The starting design is an antibody Fv that sits against the strands and neighbouring loops of its target, a eumetazoan cyclin-dependent kinases regulatory subunit. All structures and binding effects here are computed rather than measured.

Target: MPTTTMQRLIAYSDKYEDDHFEYRHVVLPTELVKQVPRLHLMTETEWRNLGVQQSPGWVHYMIHNPEPHILLFRRTKP

Starting Fv: VH: QVQLVQSGAEVKKPGASVKVSCKAFGYTYTIYFAHWVRQAPGQGLEWVGWIMFPDGPTNYAQKFQGRVTMTRDTSISTAYMELSRLRSDDTAVYYCARSDVISPKDIIWGQGTMVTVSS VL: DIQMTQSPSSVSASVGDRVTIACRASESISNKLNWYQQRPGKAPQLLIYAASNLASGVPSRFSGSGSGTDFTLTINSLQPEDFATYYCQQYRKGKYTFGGGTKLEIK

Backbone model:
Amino acid sequence: MPTTTMQRLIAYSDKYEDDHFEYRHVVLPTELVKQVPRLHLMTETEWRNLGVQQSPGWVHYMIHNPEPHILLFRRTKP
Amino acid sequence: QVQLVQSGAEVKKPGASVKVSCKAFGYTYTIYFAHWVRQAPGQGLEWVGWIMFPDGPTNYAQKFQGRVTMTRDTSISTAYMELSRLRSDDTAVYYCARSDVISPKDIIWGQGTMVTVSS
Amino acid sequence: DIQMTQSPSSVSASVGDRVTIACRASESISNKLNWYQQRPGKAPQLLIYAASNLASGVPSRFSGSGSGTDFTLTINSLQPEDFATYYCQQYRKGKYTFGGGTKLEIK
């Protein structure tokens, strides 16, 4: 479990969108990157356990392996 | 330190397509938007769309939906914009620009590509 | 798409004057507004981001204000190098929109 200090270092991009989805990037501090799975997309429980804090409905939809510290999220528009 | 270099001027006939390229030089290790913005002679700036590097969505202005396709080749740090079914009012300078998703204060512009559409 | 109305379309002023340029959004965009300066034959350059923050290297005589739908760019003590066209640009909802531009001419 990350500390409160590590959680404060997690950076959240503004939301952006196309016609179907809202999107967001979450940038992890170096200390958390080792905990990021490289071979599967994270469940909500998994990314909450990393310390990512965002409303329900966000889906980890893509892995960018060269930059594993950047988590890519989307959700269906309301 | 990042520089954007665009492909050279194009002259096209109505009904044709044009594909403009925009290559980034320097360190480009983060996720960013590559925008395309055009400016007809004597007119204002008009946003065409963006594509997210290194992978991710595109988003186009409603006016260009169905005529524009933006692509990327991350191995050579290059963005492309293709505009089809050209009309004379598509004559403009087409700029690419890079904006960082995390830090919007860091925007970098290419030199522009003149596209002329004439019969 | 969000429409941006920019006024005036042109302004003529003297060196040392204070100039104010307005931009209005068709719906609230919070503070998601940039200002650009464009000199003839050149690509635009960022002046102000997030309504009120100066971009790197921009002189302090430039300032931005506003939130919601109404925004202003102010140039205090106009200098000869400020002769250019100025654009606002919103980025609130994923699609971007520029204002029509304001051409600043120095008498």

Numbering is sequential along each chain, not by an antibody scheme. In heavy-chain CDR-H1, Thr30 hydrogen-bonds through its backbone to target Glu67, Ile31 lies on target Ile70 and Leu72, and Phe33 meets target Tyr16. CDR-H2 spans target Tyr16, Glu17, Tyr23, His25, Met62 and His64, while CDR-H3 reaches target His25 and Val27. Light-chain Lys32 forms a salt bridge with target Asp14. Each variant is made from, and compared with, the best design so far, called the parent.

Light-chain Lys95His changes a CDR-L3 residue with no lasting target contact. According to the structural model, it leaves binding essentially unaffected, and the parent stays. Histidine finds no stable partner either, which probably explains the indifference.

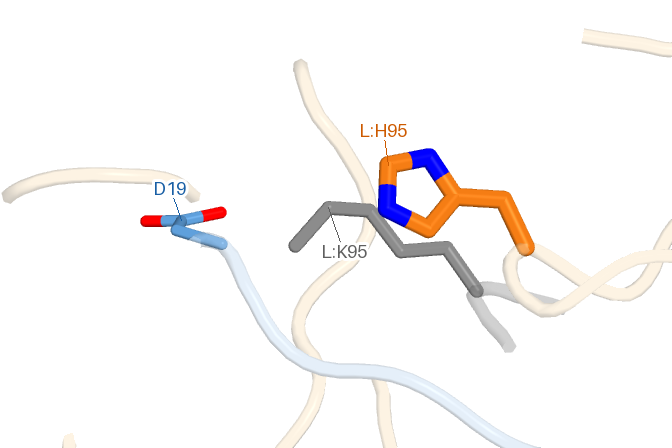
Light-chain Lys95His is shown with target Asp19, with the old side chain gray, the new one orange and the target residue blue. The close-ups each come from a single predicted structure, whose polar contacts are dashed; the text follows the consensus of the predictions, so the two can differ.

Heavy-chain Pro54Ser/Pro57Val replaces CDR-H2 prolines that rest on target His64 and Tyr23, respectively. In this binder, the pair boosts predicted binding, and the variant becomes the parent. Ser54 hydrogen-bonds to target His25, and Val57 covers target Asp18 as well as Tyr23. Heavy-chain Asp55 gains hydrogen bonds to target Tyr16 and Tyr61, although some contacts elsewhere go, including the light-chain Lys32 salt bridge. Proline restricts the backbone, so the loop may now settle more favorably, but neither replacement can be credited alone.

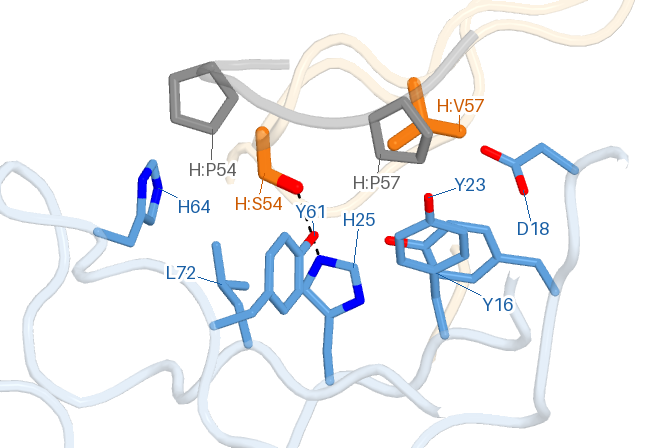
Heavy-chain Pro54Ser/Pro57Val is shown with target Tyr16, Asp18, Tyr23, His25, Tyr61 and His64.

Heavy-chain Asp55Glu lengthens the acid that bonds to target Tyr16 and Tyr61 and leans on target Met62. Compared with the parent, it produces looser predicted binding and is dropped. Glutamate keeps those partners, but heavy-chain Ser54 loses its bond to target His25. Accommodating the extra methylene may displace that neighbour.

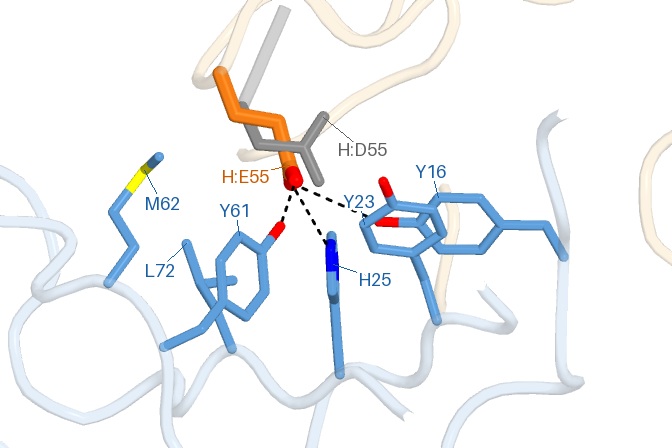
Heavy-chain Asp55Glu is shown with target Tyr16, His25, Tyr61 and Met62.

Heavy-chain Phe33Gln/Val101Ile/Pro104Lys changes a ring lying on target Tyr16, a valine against target Ser13 and a proline with no regular partner. With these replacements, affinity is expected to rise, and all are carried forward. Gln33 only grazes target Tyr16. Ile101 contacts target Ser13, Tyr16 and His25 and makes a backbone-to-backbone hydrogen bond with target Asp14, while Lys104 forms a salt bridge with that same aspartate. Fuller packing and complementary charge plausibly help, though this variant cannot separate their effects.

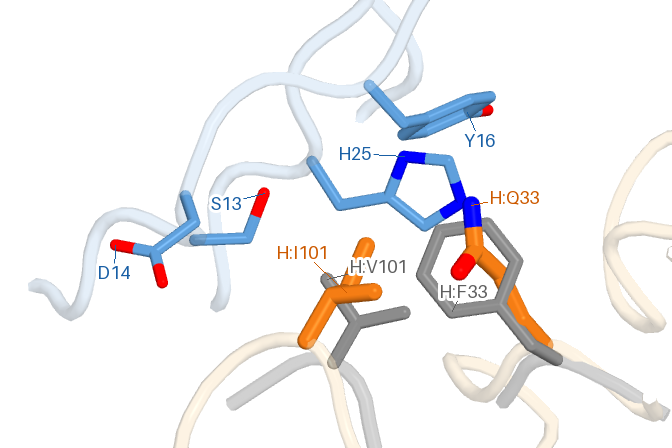
Heavy-chain Phe33Gln/Val101Ile is shown with target Ser13, Asp14, Tyr16 and His25.

Heavy-chain Ile31Phe puts a ring where isoleucine nestles against target His25 and Ile70. According to the model, it decreases binding, so isoleucine stays. Phenylalanine touches the same residues, and the contacts do not explain the loss.

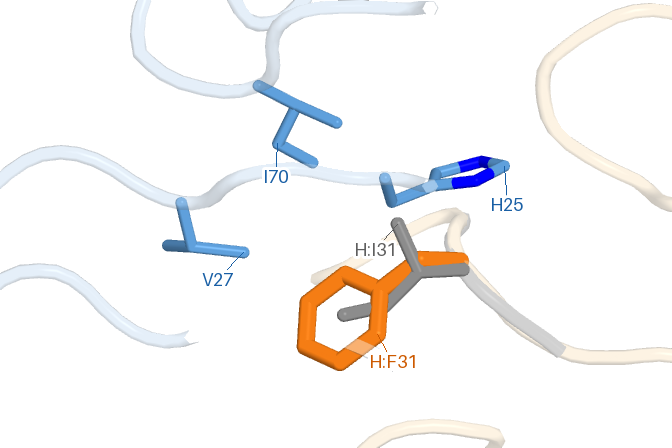
Heavy-chain Ile31Phe is shown with target His25, Val27 and Ile70.

Heavy-chain Asp55Trp exchanges the carboxylate bonded to target Tyr16 and Tyr61 for a bulky aromatic. In this binder, it reduces predicted binding and is discarded. Tryptophan lies instead on target His25, His64, Ile70 and Leu72. The tyrosine bonds vanish, as do those from heavy-chain Thr30 to target His64 and Glu67. The new packing and some added light-chain contacts apparently cannot repay those losses.

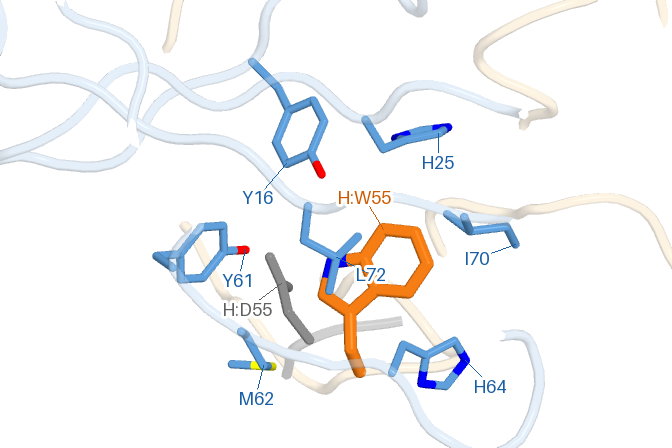
Heavy-chain Asp55Trp is shown with target Tyr16, His25, Tyr61, His64, Ile70 and Leu72.

Light-chain Gly94Ala adds a methyl group to a CDR-L3 residue that just brushes target Glu17. Relative to the parent, it produces far looser modelled binding, and glycine is retained. Alanine makes a backbone-to-backbone hydrogen bond with target Glu17 and touches target Asp18, but the Fv now sits in a different pose. Glycine may permit a loop shape or close approach that supports the parent's arrangement.

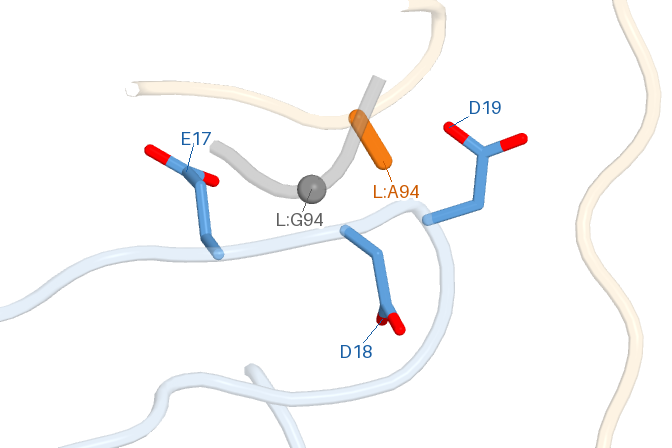
Light-chain Gly94Ala is shown with target Glu17, Asp18 and Asp19, with the old binder laid onto the new pose.

Heavy-chain Thr30Ser removes a methyl group from a residue hydrogen-bonded to target His64 and Glu67. Should the binder carry it, predicted affinity will hold about steady, so the parent stands. Serine loses the packing and backbone bond to target Glu67 but keeps the side-chain hydrogen bonds, suggesting that the hydroxyl is what matters.

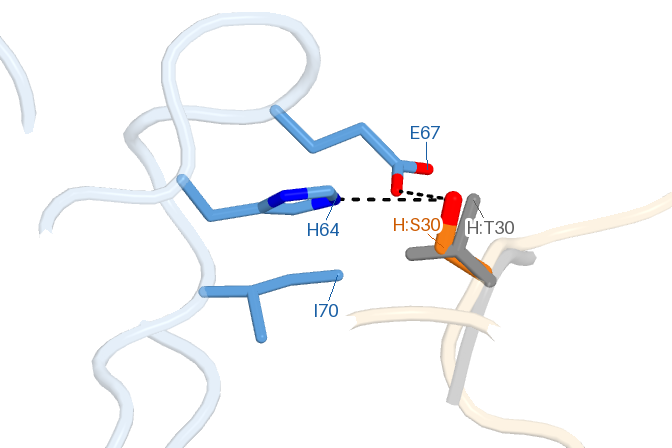
Heavy-chain Thr30Ser is shown with target His64, Glu67 and Ile70.

Heavy-chain Ser54Trp enlarges the small residue bonded to target His25. The model has it decreasing binding sharply, and it is not kept. Tryptophan contacts target Tyr16 and hydrogen-bonds to target Tyr61, leaving the histidine behind. Heavy-chain Trp50 loses its packing on target Tyr16, and heavy-chain Asp55 its bond to that residue. The indole probably intrudes on an already well-fitted cluster.

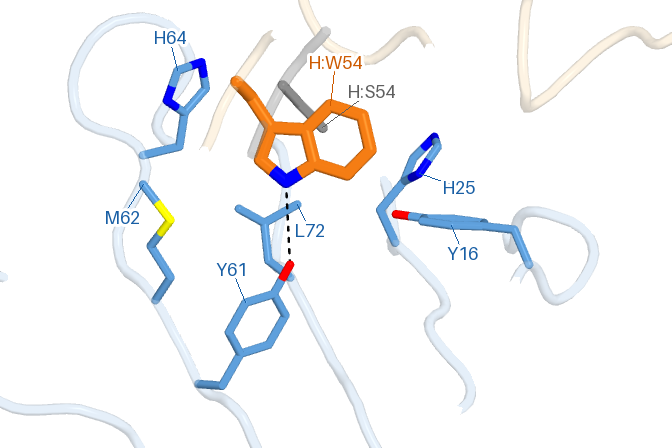
Heavy-chain Ser54Trp is shown with target Tyr16, His25 and Tyr61.

Heavy-chain Val57Tyr alters the residue lying against target Asp18 and Tyr23. In this binder, it greatly reduces predicted binding, so valine remains. The variant cannot be placed reliably on the target, which leaves no new contacts to interpret. The ring may be too large for the site, but that is a guess.

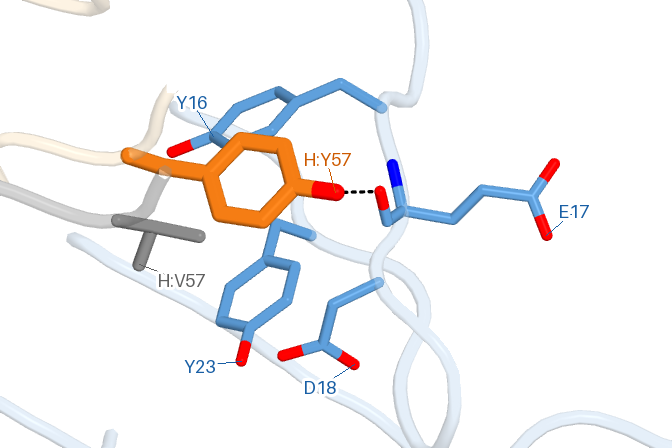
Heavy-chain Val57Tyr is shown with target Tyr16, Glu17, Asp18 and Tyr23.

Heavy-chain Gln33Leu swaps an amide that skims target Tyr16 for a hydrocarbon of similar size. Compared with the parent, it produces tighter computed binding and is adopted. Leucine also makes only glancing contact in this model, so the contacts offer no explanation. A nonpolar group may simply cost less to shield from water beside the ring.

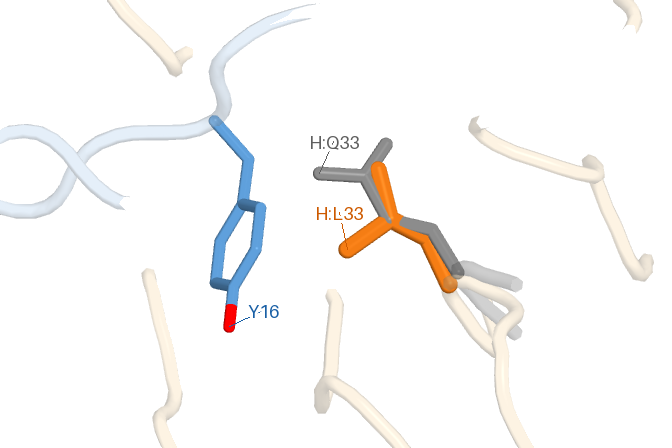
Heavy-chain Gln33Leu is shown with target Tyr16.

Heavy-chain Ile102Met changes a CDR-H3 residue resting on target Ser13. With methionine there, affinity is expected to rise, and this variant becomes the parent. The new residue extends across target Ala11, Tyr12, Ser13 and Val27. Its longer, unbranched side chain probably follows this surface more closely than isoleucine can.

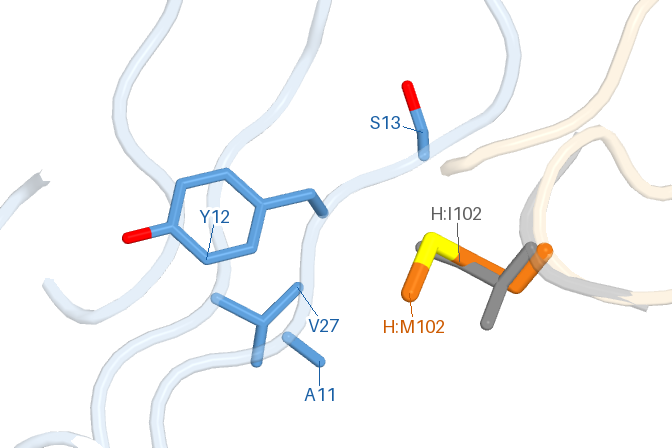
Heavy-chain Ile102Met is shown with target Ala11, Tyr12, Ser13 and Val27.

Heavy-chain Ser103Arg puts a charge on the adjacent residue, which has no persistent target contact. According to the model, it leaves binding about the same and is not retained. Arginine also stays unengaged, so its charge presumably has nothing to pair with.

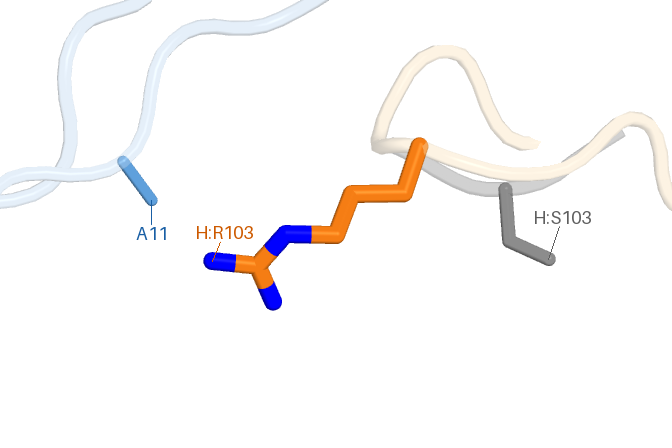
Heavy-chain Ser103Arg is shown with target Ala11.

Light-chain Lys93Gly removes a side chain from a position that hardly meets target Glu17. In this binder, it does not appreciably alter predicted binding, and the parent is kept. Glycine only brushes target Glu17 and Lys77, consistent with a peripheral position that contributes little.

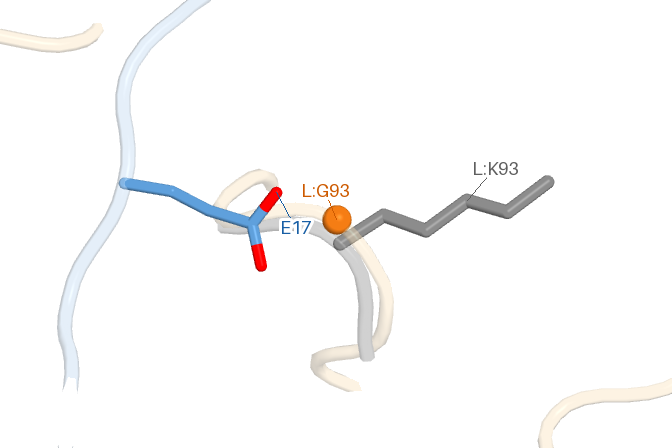
Light-chain Lys93Gly is shown with target Glu17.

Heavy-chain Ile31Leu/Met102Phe/Lys105Gly changes the isoleucine on target His25 and Ile70, the methionine across target Ala11 to Ser13 and Val27, and a lysine without a stable target partner. Against the parent, the combination produces looser predicted binding and is dropped. Leu31 and Phe102 keep their predecessors' partners, and Gly105 stays unengaged. Elsewhere, heavy-chain Thr30 loses packing on target Glu67, while heavy-chain Asn59 and Ile101 gain some on target Asp18 and His25. Altered shape or a floppier CDR-H3 could be responsible, but the contacts identify no culprit.

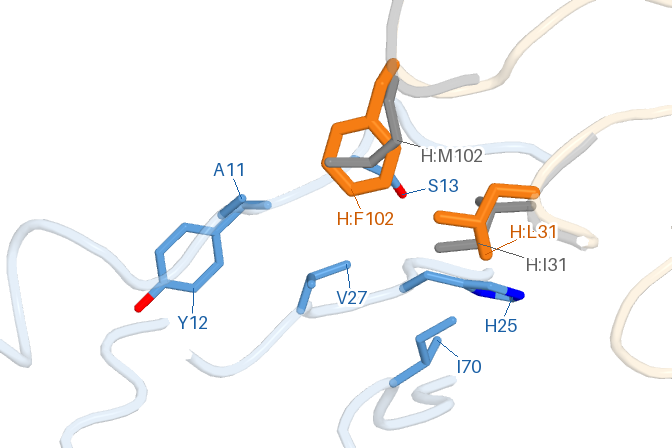
Heavy-chain Ile31Leu/Met102Phe is shown with target Ala11, Tyr12, Ser13, His25, Val27 and Ile70.

Heavy-chain Asp55Met puts a flexible nonpolar chain in place of the acid that bonds to target Tyr16 and Tyr61. Should the binder carry it, predicted affinity will fall steeply, so aspartate stays. Methionine touches target Met62 and Leu72 but bonds to neither tyrosine. Hydrogen bonds from heavy-chain Ser54 to target His25 and from heavy-chain Ile101 to target Asp14 also disappear. Together with the glutamate and tryptophan variants, this suggests that the site needs both a carboxylate and a short reach.

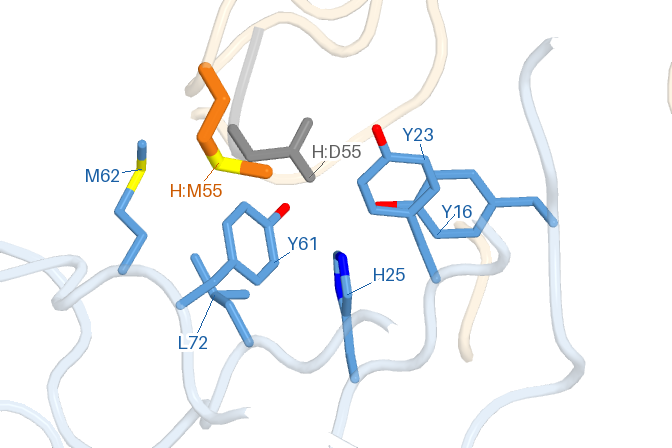
Heavy-chain Asp55Met is shown with target Tyr16, His25, Tyr61, Met62 and Leu72.

Heavy-chain Thr30His/light-chain Gly94Lys changes the threonine bonded to target His64 and Glu67 and the glycine grazing target Glu17. According to the model, the pair decreases binding, and neither is kept. Heavy-chain His30 still touches the threonine's partners but hydrogen-bonds only through its backbone, to target Glu67. Light-chain Lys94 lies along target Glu17 and Asp18 and forms a salt bridge with target Asp19, which light-chain Lys95 gives up. It also approaches the like charge of target Lys77. The salt bridge thus seems merely traded, and either repulsion or the missing hydroxyl could account for the loss.

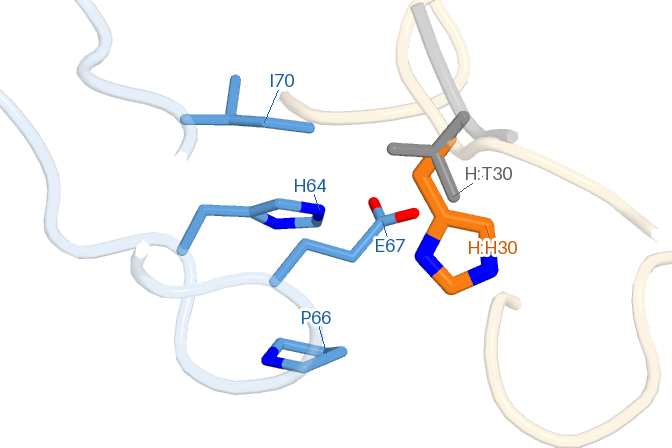
Heavy-chain Thr30His is shown with target His64, Pro66, Glu67 and Ile70.

Heavy-chain Ile101Val restores the starting residue where isoleucine contacts target Ser13 and Tyr16 and bonds to the backbone of target Asp14. In this binder, it reduces predicted binding, so isoleucine remains. Valine keeps the other interactions but no longer reaches target Tyr16, and heavy-chain Leu33 loses its contact with that ring too. This isolates part of the earlier triple replacement and suggests that the extra carbon helps enclose the tyrosine.

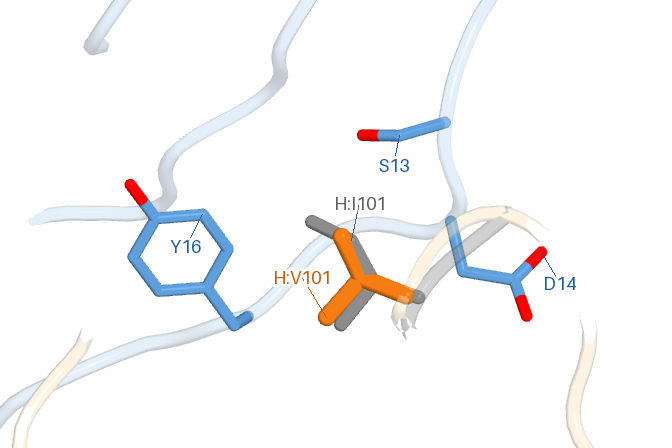
Heavy-chain Ile101Val is shown with target Ser13, Asp14 and Tyr16.

The best design overall carries heavy-chain Phe33Leu/Pro54Ser/Pro57Val/Val101Ile/Ile102Met/Pro104Lys with an unchanged light chain. It is predicted to bind far better than the start, and its interface is modelled with confidence.

Final Fv: VH: QVQLVQSGAEVKKPGASVKVSCKAFGYTYTIYLAHWVRQAPGQGLEWVGWIMFSDGVTNYAQKFQGRVTMTRDTSISTAYMELSRLRSDDTAVYYCARSDIMSKKDIIWGQGTMVTVSS VL: DIQMTQSPSSVSASVGDRVTIACRASESISNKLNWYQQRPGKAPQLLIYAASNLASGVPSRFSGSGSGTDFTLTINSLQPEDFATYYCQQYRKGKYTFGGGTKLEIK

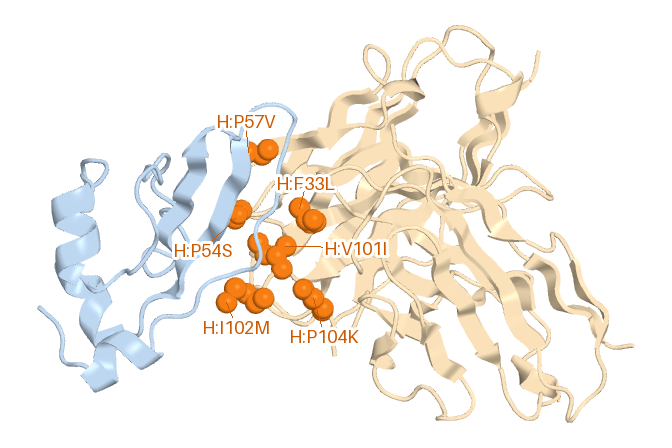
The whole final complex is shown with the target pale blue, the binder pale orange and the side chains that differ from the start as orange spheres.

For this target, the predictions favor nonpolar packing around target Tyr16, supplied by heavy-chain Leu33, Trp50, Met52 and Ile101, beside short polar side chains. The polar set is heavy-chain Asp55 for target Tyr16 and Tyr61, heavy-chain Ser54 for target His25, and threonine or serine at heavy-chain 30 for target His64 and Glu67. They also favor compact branched residues at heavy-chain 31 and 57, and a flexible methionine at heavy-chain 102 to cover target Ala11 to Ser13 and Val27.

Positive charge appears useful where it has a partner, as heavy-chain Lys104 does in target Asp14, though that replacement is never tested alone. The replacements tried at heavy-chain 103 and light-chain 93 and 95 make little predicted difference. The models argue against the large aromatics tried at heavy-chain 31, 54, 55 and 57, against lengthening or neutralizing heavy-chain Asp55, and against replacing light-chain Gly94. They favor added packing where it leaves the central hydrogen bonds intact.